# Shaping an antibody interface against a DUF771 protein

A loop tyrosine, flanked by two arginines, marked the site on the DUF771 domain-containing protein that this antibody Fv was modelled against.

Target sequence: MSEWWSTKDVVKRYKHDMRWLKKNILEKPEFMEILRYRMVMYAGDGGKDWTFEPVKFSEFMRNYFPEIAKGIGE

Starting antibody: VH: QITLKESGPTLVKPTQTLTLTCTFSGFSLSTSGTLVSWIRQPPGKALEWLALIFLNNFNFNNPSLKSRLTVTKDTSKNQVVLTMTNMDPVDTATYYCARGSSAAGLHYWGQGTLVTVSS VL: DIQMTQSPSSLSTSVGDRVTITCRASQGVNKALAWYQQKPGKAPKLLIYEVSKLQSGVASRFSGSGSGTDFTFTISSLQPEDVATYFCQQGKGLHDTFGQGTKLEIK

Computed backbone of the complex, before any changes:
Amino acid sequence: MSEWWSTKDVVKRYKHDMRWLKKNILEKPEFMEILRYRMVMYAGDGGKDWTFEPVKFSEFMRNYFPEIAKGIGE
Amino acid sequence: QITLKESGPTLVKPTQTLTLTCTFSGFSLSTSGTLVSWIRQPPGKALEWLALIFLNNFNFNNPSLKSRLTVTKDTSKNQVVLTMTNMDPVDTATYYCARGSSAAGLHYWGQGTLVTVSS
Amino acid sequence: DIQMTQSPSSLSTSVGDRVTITCRASQGVNKALAWYQQKPGKAPKLLIYEVSKLQSGVASRFSGSGSGTDFTFTISSLQPEDVATYFCQQGKGLHDTFGQGTKLEIK
């Protein structure tokens, strides 16, 4: 089993803080349909911290947010 | 009002490929965030999840059927298409498409279509 | 994959009785747990999602509870129209899994 990413890992990888990521991606109802419980553990859903399954979440980011998924905010 | 309807053949011979179409009304697949699932139910038996598709052909498939399943989206026709290869009599079932709004919830279901696999 | 085991497989009881159906998951599913009602020849109908949230338009006699691996679906007072098969579903991770179903009948 691969280790799940923390918020620090995701912030570093995608170059946006969690406030931005929540507003624009993670807490959008349409994206929550595929993210919540499937590849992202939201804070409060079973623990205090957000965690992200790296293989599928990175695939999601490449599909929907390719400019961010490539690294530095392009 | 959102509705879903499955269409395709009702009789398929062993080894043939099944193609089923789920057509949406009251909602556009060209808008973001639509998750569509395929589920089947053999007569008198439990529901079995087959696959899902999310925008841009982002897919998860049932691992026991993974190599046999393809799910695609045709936004111009407001349709999601399931293709299942190498059909066998054990695949006889009612096939449903469904749309959910959150994990663990499928809020809209089609009426289902019975597909019989026999020679 | 996460296995979902429902019990009982069938249940016969009287109008007005309290009905309890359970689902056990082979590993924790957090809040990704739903309950469906299916009548013969019809598609399943979502009753409860996220363990305990009642779907809009569903009667208040239906409820859900539980956590971790053990979940309960309850009908507080059975009505004649509640004769159906009931399924739980988990949606944690990459693959959805349904319970095998509980057939509910009236004596």

Every structure and binding outcome here came from computation, not experiment. H: and L: mark the antibody's heavy and light chains, numbered sequentially, and unprefixed residues belong to the target. Each trial altered the template, the best design up to that point.

Initially, that tyrosine, Tyr37, lay against H:Ala103, L:Lys31 and L:Ala32. Its neighbours Arg36 and Arg38 formed salt bridges with L:Glu50 and L:Asp96, respectively. CDR-H2 covered a hydrophobic patch comprising Ile34, Met39, Phe60 and Tyr64.

## Trial 1

With H:Leu35Glu and L:Glu50Asp, predicted affinity fell. In the template, H:Leu35 had rested against Glu33 and Ile34, while L:Glu50 paired with Arg36. The variant could not be placed reliably, leaving its contacts uncertain. A new carboxylate near Glu33 may have been repelled, and the shorter aspartate may have fallen short of Arg36.

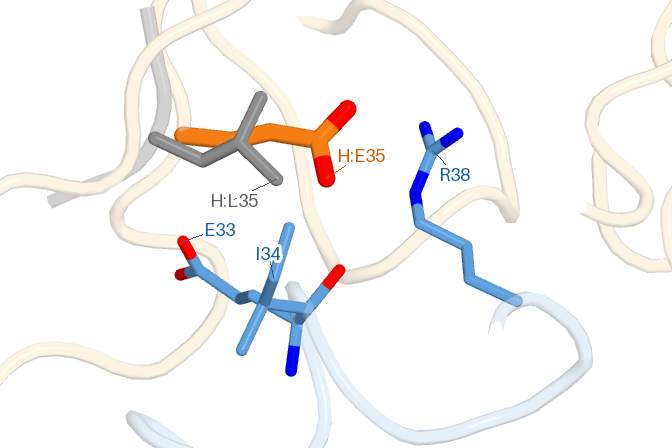
H:Leu35Glu near Glu33, Ile34 and Arg38, with the variant laid onto the earlier pose, the old side chain gray, the new one orange and target residues blue. Here and below, any dashes link polar atoms that lie close in one sampled model; some don't hold up in repeat predictions, and the text doesn't count them.

## Trial 2

Together, H:Phe58Met, H:Ala104Arg and L:Lys92Phe improved predicted binding. The flexible H:Met58 retained Met39, Glu59 and Phe60 as partners and exchanged Ile34 for Lys56. In CDR-H3, H:Arg104 formed a salt bridge with Glu33, where alanine had made no lasting contact. In CDR-L3, lysine had only grazed Tyr37, whereas L:Phe92 lay against Trp4, Tyr37 and Met41. Both charge pairing and hydrophobic burial plausibly helped, and all three replacements entered the template.

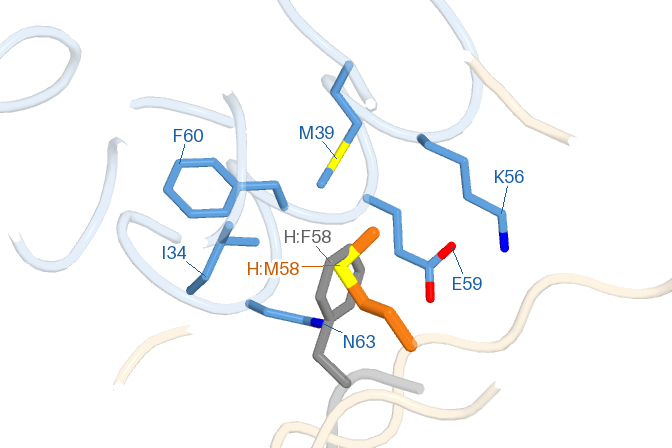
H:Phe58Met among Ile34, Met39, Lys56, Glu59 and Phe60.

## Trial 3

L:Asn30Val with L:Gly91Glu left predicted binding essentially unchanged, and neither was kept. In CDR-L1, valine gave up asparagine's hydrogen bond to the Asp45 backbone but added contact with Met41, possibly an even exchange. L:Glu91, like the glycine before it, hardly reached Tyr37 or Arg38.

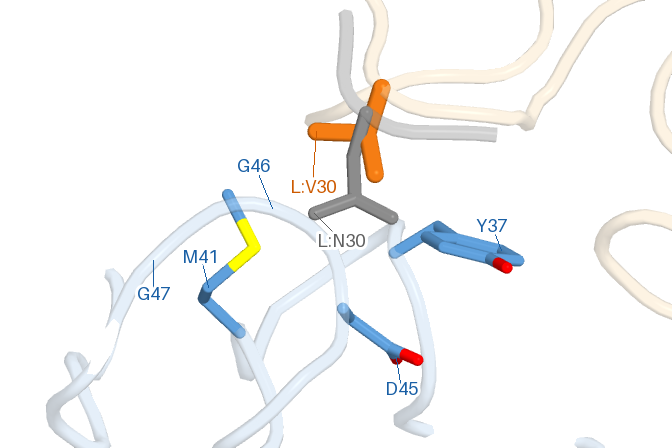
L:Asn30Val beside Tyr37, Met41 and Asp45.

## Trial 4

The variant carrying H:Ser32Gln and L:Asp96Glu scored far below the template. In CDR-H1, glutamine still touched Glu30 but lacked serine's hydrogen bond to its backbone. L:Glu96 preserved the Arg38 salt bridge, although the L:Gly93 backbone lost its bond to that arginine. The longer side chains may have upset closely spaced polar contacts.

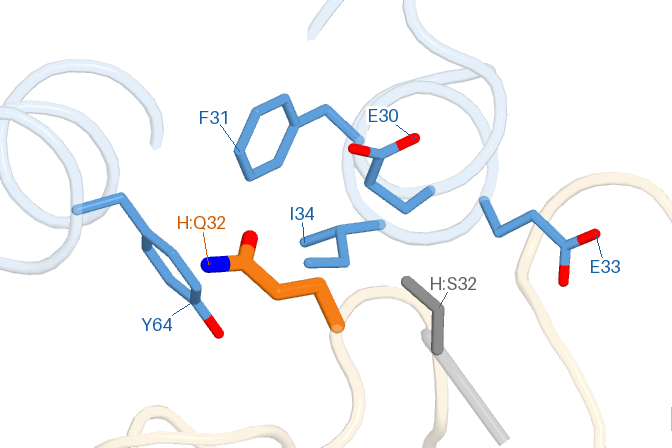
H:Ser32Gln near Glu30, Phe31 and Glu33.

## Trial 5

Predicted affinity fell sharply with H:Met58Trp and H:Ser102Trp. H:Trp58 hydrogen-bonded to Glu59 but left Met39 and Lys56 for Asn63 and Tyr64. H:Trp102 leaned on Ile34 and Arg38, replacing serine's hydrogen bond to Arg38. The H:Asn59 backbone also lost its bond to Lys56, suggesting that the bulky rings had displaced their surroundings.

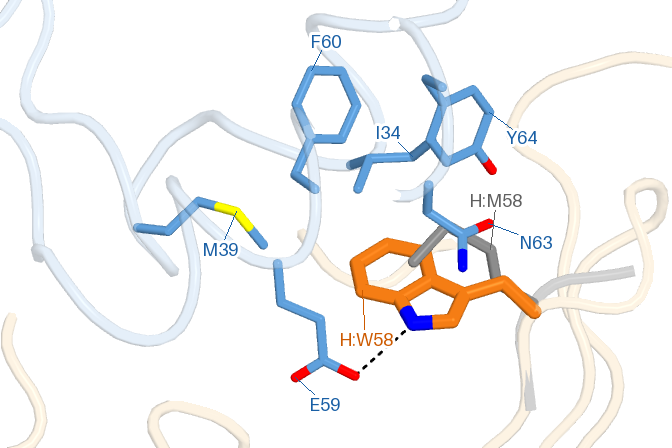
H:Met58Trp near Met39, Glu59, Phe60 and Tyr64, with the old binder laid onto the new pose.

## Trial 6

The pair H:Met58Val and L:Ala32Val was expected to reduce affinity. Methionine had stretched across Met39, Lys56, Glu59 and Phe60, but the short H:Val58 merely brushed Met39. L:Val32 met Tyr37 as alanine had. Lost reach in CDR-H2 was a likely cause, although the H:Arg104 salt bridge also disappeared.

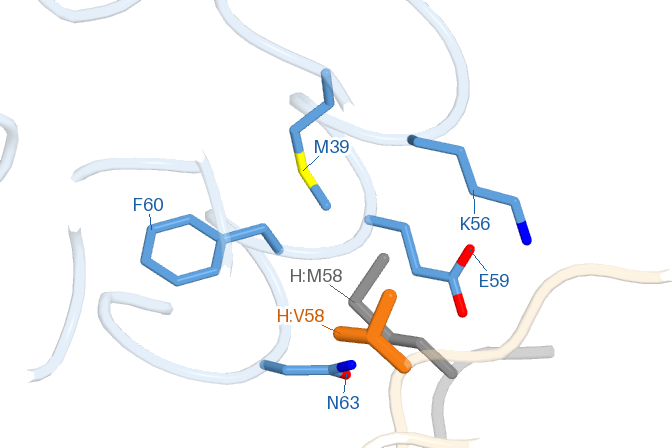
H:Met58Val among Met39, Lys56, Glu59 and Phe60.

## Trial 7

Combining H:Gly33Ala, H:Arg104Lys and L:Glu50Arg reduced predicted binding. H:Ala33 gained contact with Glu30, but H:Lys104 did not maintain arginine's salt bridge to Glu33. L:Arg50 lost glutamate's hydrogen bond to Tyr37 and brought a positive charge close to Arg36. Poorer charge matching probably outweighed the added packing.

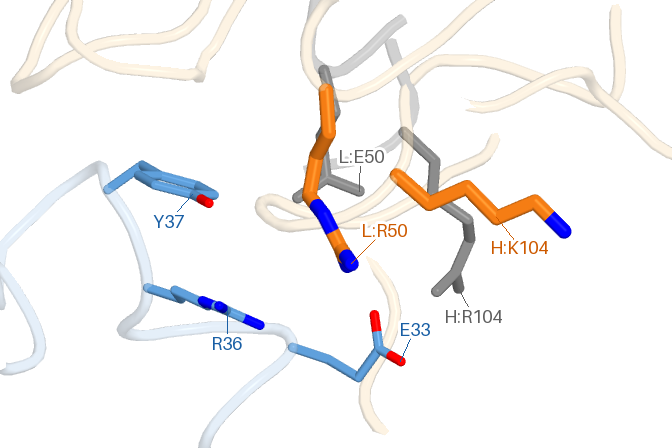
L:Glu50Arg and H:Arg104Lys with Glu33, Arg36 and Tyr37.

## Trial 8

A variant with L:Asn30Arg and L:Gly91Ile scored about level with the template and was set aside. L:Arg30 lay along Met41, Asp45 and Gly46, giving up Tyr37 and the hydrogen bond to Asp45. L:Ile91 stayed at the fringe of Tyr37 and Arg38. Elsewhere, L:Glu50 regained its Arg36 salt bridge while L:Phe92 left Trp4 and Tyr37, so gains and losses may have cancelled.

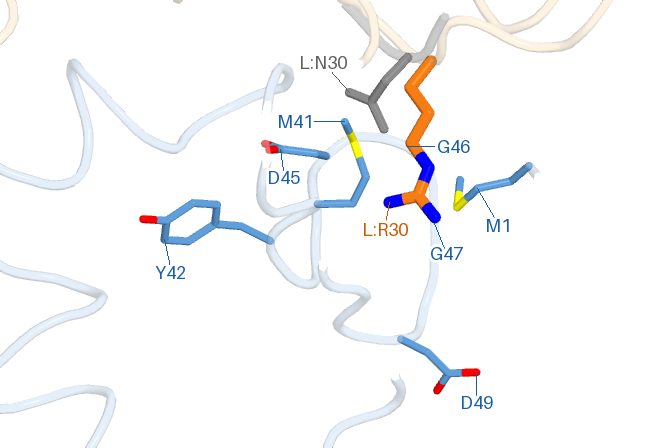
L:Asn30Arg beside Met41, Asp45 and Gly46.

## Trial 9

H:Phe60Gly and L:Lys31Leu together brought a large fall in predicted affinity. The H:Phe60 ring had lain against Arg38 and Lys56, whereas glycine held neither, and H:Met58 and H:Asn59 also lost Lys56. L:Leu31 kept Tyr37 and added Asp45. The likelier explanation was that removing the ring left a gap and loosened CDR-H2.

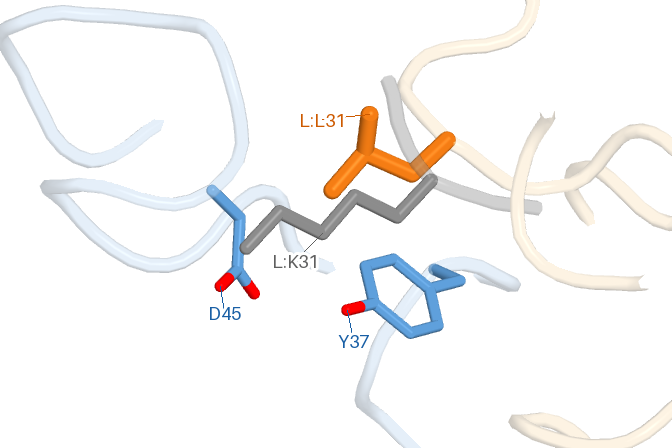
L:Lys31Leu beside Tyr37 and Asp45.

## Trial 10

Predicted binding was reduced by the combination of H:Phe60Tyr, L:Asn30His and L:Leu94Ile. H:Tyr60 and L:Ile94 both retained Lys56 but lost Arg38 and Glu53, respectively. L:His30 touched Met41 and Gly46 instead of Tyr37 and Asp45. Even an added hydroxyl or a shifted methyl branch may have disturbed the fit, though the effects could not be separated.

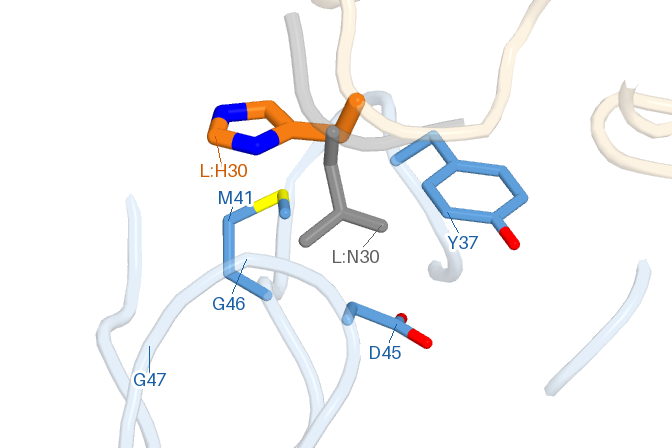
L:Asn30His near Tyr37, Met41, Asp45 and Gly46.

## Trial 11

With H:Asn56Arg and L:Asn30Ser, predicted affinity rose. H:Arg56 stayed against Tyr64 but hydrogen-bonded to the Asn63 backbone instead of that tyrosine. L:Ser30 reached Met41 while preserving the bond to the Asp45 backbone, which valine, arginine and histidine had each lost. Nearby H:Phe54 and H:Leu55 gained contacts with Tyr64, suggesting a better seated CDR-H2. Both replacements joined the template.

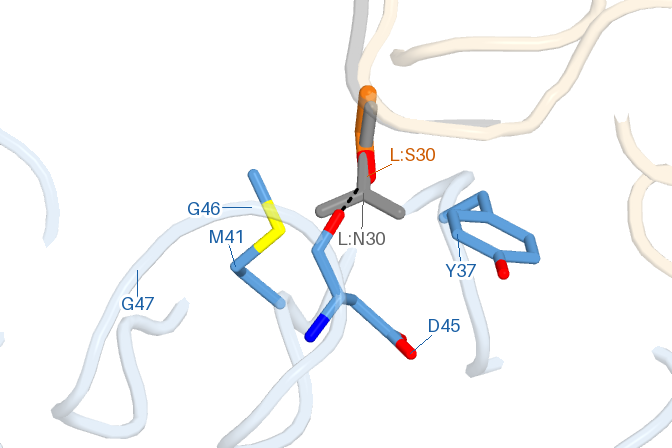
L:Asn30Ser beside Tyr37, Met41 and Asp45.

## Trial 12

After H:Gly33Lys, L:Phe92Val and L:His95Asn, predicted affinity held roughly steady, so the template stood. H:Lys33 reached Glu30 and Phe31, where glycine had offered little. L:Val92 kept Met41 but lost Trp4, and L:Asn95, like histidine, scarcely met Arg38. The lysine's packing may have offset the loss of Trp4 and of the H:Arg104 salt bridge.

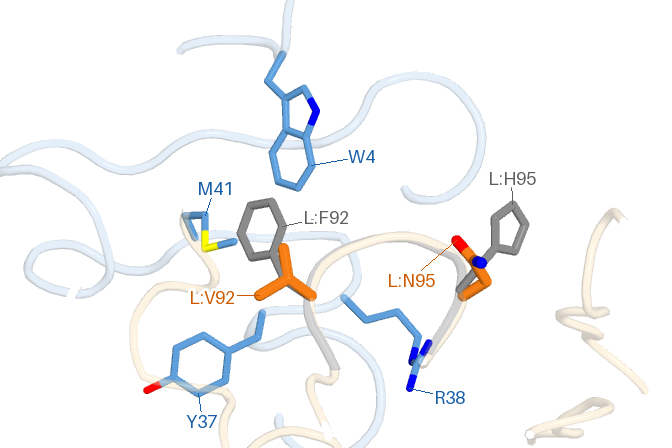
L:Phe92Val and L:His95Asn with Trp4, Tyr37, Arg38 and Met41.

## Trial 13

H:Phe54Val, L:Phe92Arg and L:Asp96Gln left predicted binding about the same and were not carried forward. H:Val54 retained Ile34 without Tyr64, L:Arg92 retained Met41 without Trp4, and the neutral L:Gln96 gave up the Arg38 salt bridge. The contacts did not explain why these losses cost so little.

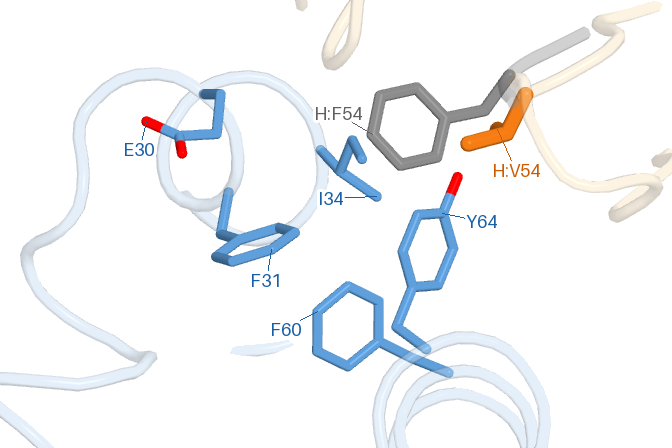
H:Phe54Val near Phe31, Ile34 and Tyr64.

## Trial 14

The design bearing H:Ser32Phe, H:Phe54Met and H:Phe60Tyr scored below the template. H:Phe32 added Phe31 and Tyr64 to its Glu30 contact, while H:Met54 left Ile34 and Tyr64 for Met39. H:Tyr60 held Lys56 but lost Ile34, Arg38 and Met39. This narrowing echoed trial 10 and suggested that a hydroxyl fitted poorly there.

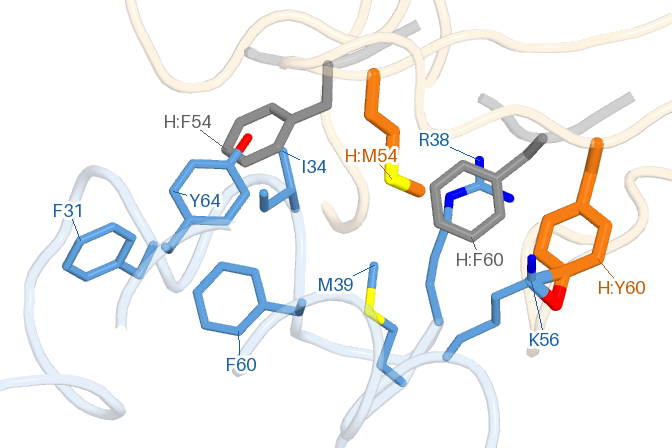
H:Phe60Tyr and H:Phe54Met among Ile34, Arg38, Met39, Lys56 and Tyr64.

## Trial 15

Introducing H:Leu55Pro and H:Ser102Gly was expected to reduce affinity. H:Pro55 touched Ile34 and Tyr64 but lacked leucine's backbone hydrogen bond to Tyr64. H:Gly102 lost serine's contact with Tyr37 and its hydrogen bond to Arg38. H:Arg104 also came close to the like-charged Arg36, perhaps because glycine let CDR-H3 rearrange.

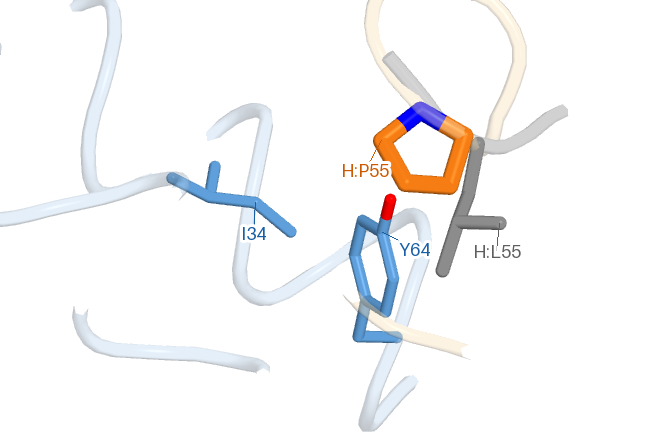
H:Leu55Pro beside Ile34 and Tyr64.

## Trial 16

Introducing H:Phe54Leu and H:Leu55Pro was expected to enhance affinity, and both were adopted. H:Leu54 kept Ile34 but released Tyr64, while H:Pro55 lost the backbone bond to Tyr64 and only skimmed it. These thinner contacts did not account for the gain. Because the same proline appeared in trial 15, the accompanying replacement seemed to decide the outcome.

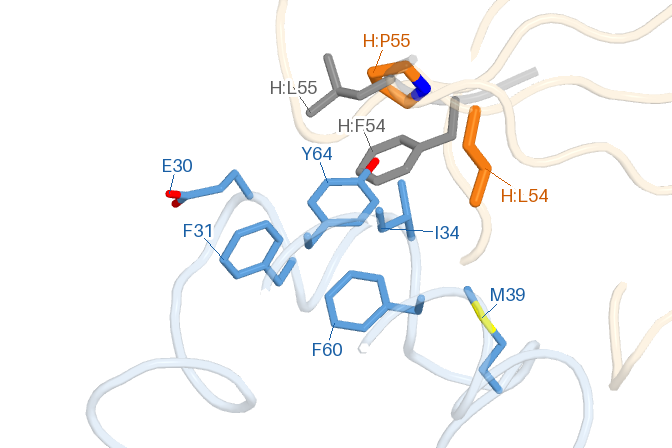
H:Phe54Leu and H:Leu55Pro near Phe31, Ile34, Met39 and Tyr64.

## Trial 17

With H:Ser32Lys and H:Leu54Tyr, predicted affinity fell steeply. H:Lys32 touched Glu30 as serine had, without forming a salt bridge. H:Tyr54 kept Ile34, bonded to its backbone and reached Met39. However, H:Phe60 lost contact with Arg38, and the hydrogen bonds from H:Ser102 to Arg38 and from H:Asn59 to Lys56 vanished. Accommodating the tyrosine may have unsettled these neighbours.

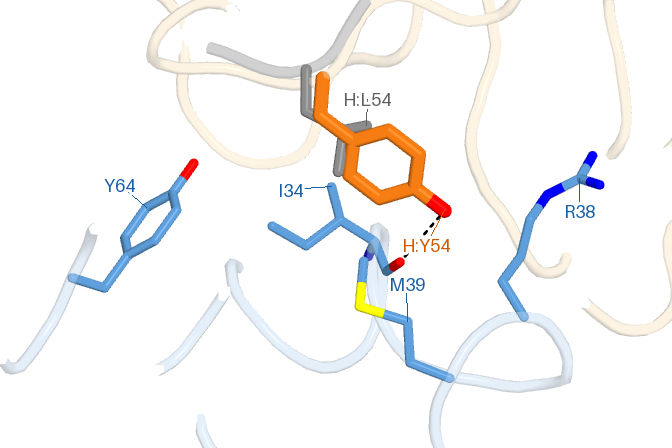
H:Leu54Tyr among Ile34, Arg38, Met39 and Tyr64.

## The resulting design

The best design came from trial 16 and scored far above the starting antibody, with a confidently predicted interface. It carried H:Phe54Leu, H:Leu55Pro, H:Asn56Arg, H:Phe58Met, H:Ala104Arg, L:Asn30Ser and L:Lys92Phe.

Final antibody: VH: QITLKESGPTLVKPTQTLTLTCTFSGFSLSTSGTLVSWIRQPPGKALEWLALILPRNMNFNNPSLKSRLTVTKDTSKNQVVLTMTNMDPVDTATYYCARGSSARGLHYWGQGTLVTVSS VL: DIQMTQSPSSLSTSVGDRVTITCRASQGVSKALAWYQQKPGKAPKLLIYEVSKLQSGVASRFSGSGSGTDFTFTISSLQPEDVATYFCQQGFGLHDTFGQGTKLEIK

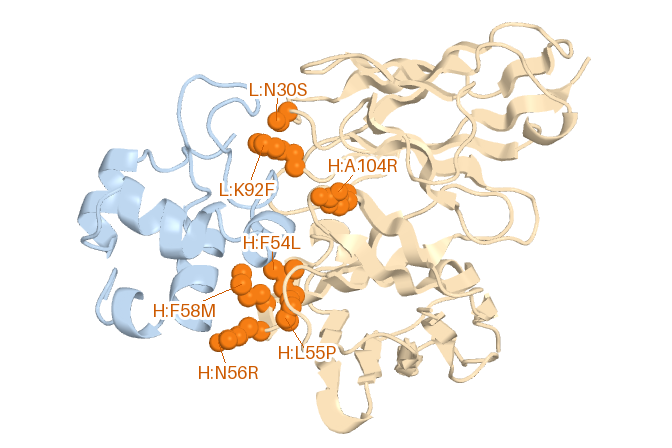
The whole final complex, with the target pale blue, the binder pale orange and side chains that differ from the start as orange spheres.

## What the target wanted from a binder

Over the hydrophobic patch and Lys56, the predictions favored well-fitted nonpolar side chains: H:Leu54 on Ile34, the long, flexible H:Met58 across Met39 and Phe60, and H:Phe60 against Arg38, Met39 and Lys56. H:Arg56 covered Tyr64, and L:Phe92 covered Trp4 and Met41, although other side chains were tolerated at that light-chain position.

Around Tyr37, the favored design kept the small H:Ala103 and L:Ala32, with hydrogen bonds from L:Glu50 and the L:Gly93 backbone. Short polar residues served nearby, with L:Ser30 at the Asp45 backbone and H:Ser102 and L:Asp96 at Arg38. H:Arg104 complemented Glu33, though neither that salt bridge nor the one to Arg38 appeared indispensable.

The predictions disfavored variants that placed like charges near Glu33 or Arg36, enlarged H:Ser32, replaced H:Ser102 or H:Phe60, or put valine or tryptophan at H:58 or methionine or tyrosine at H:54. Because replacements always came in groups, each of these preferences remained an inference.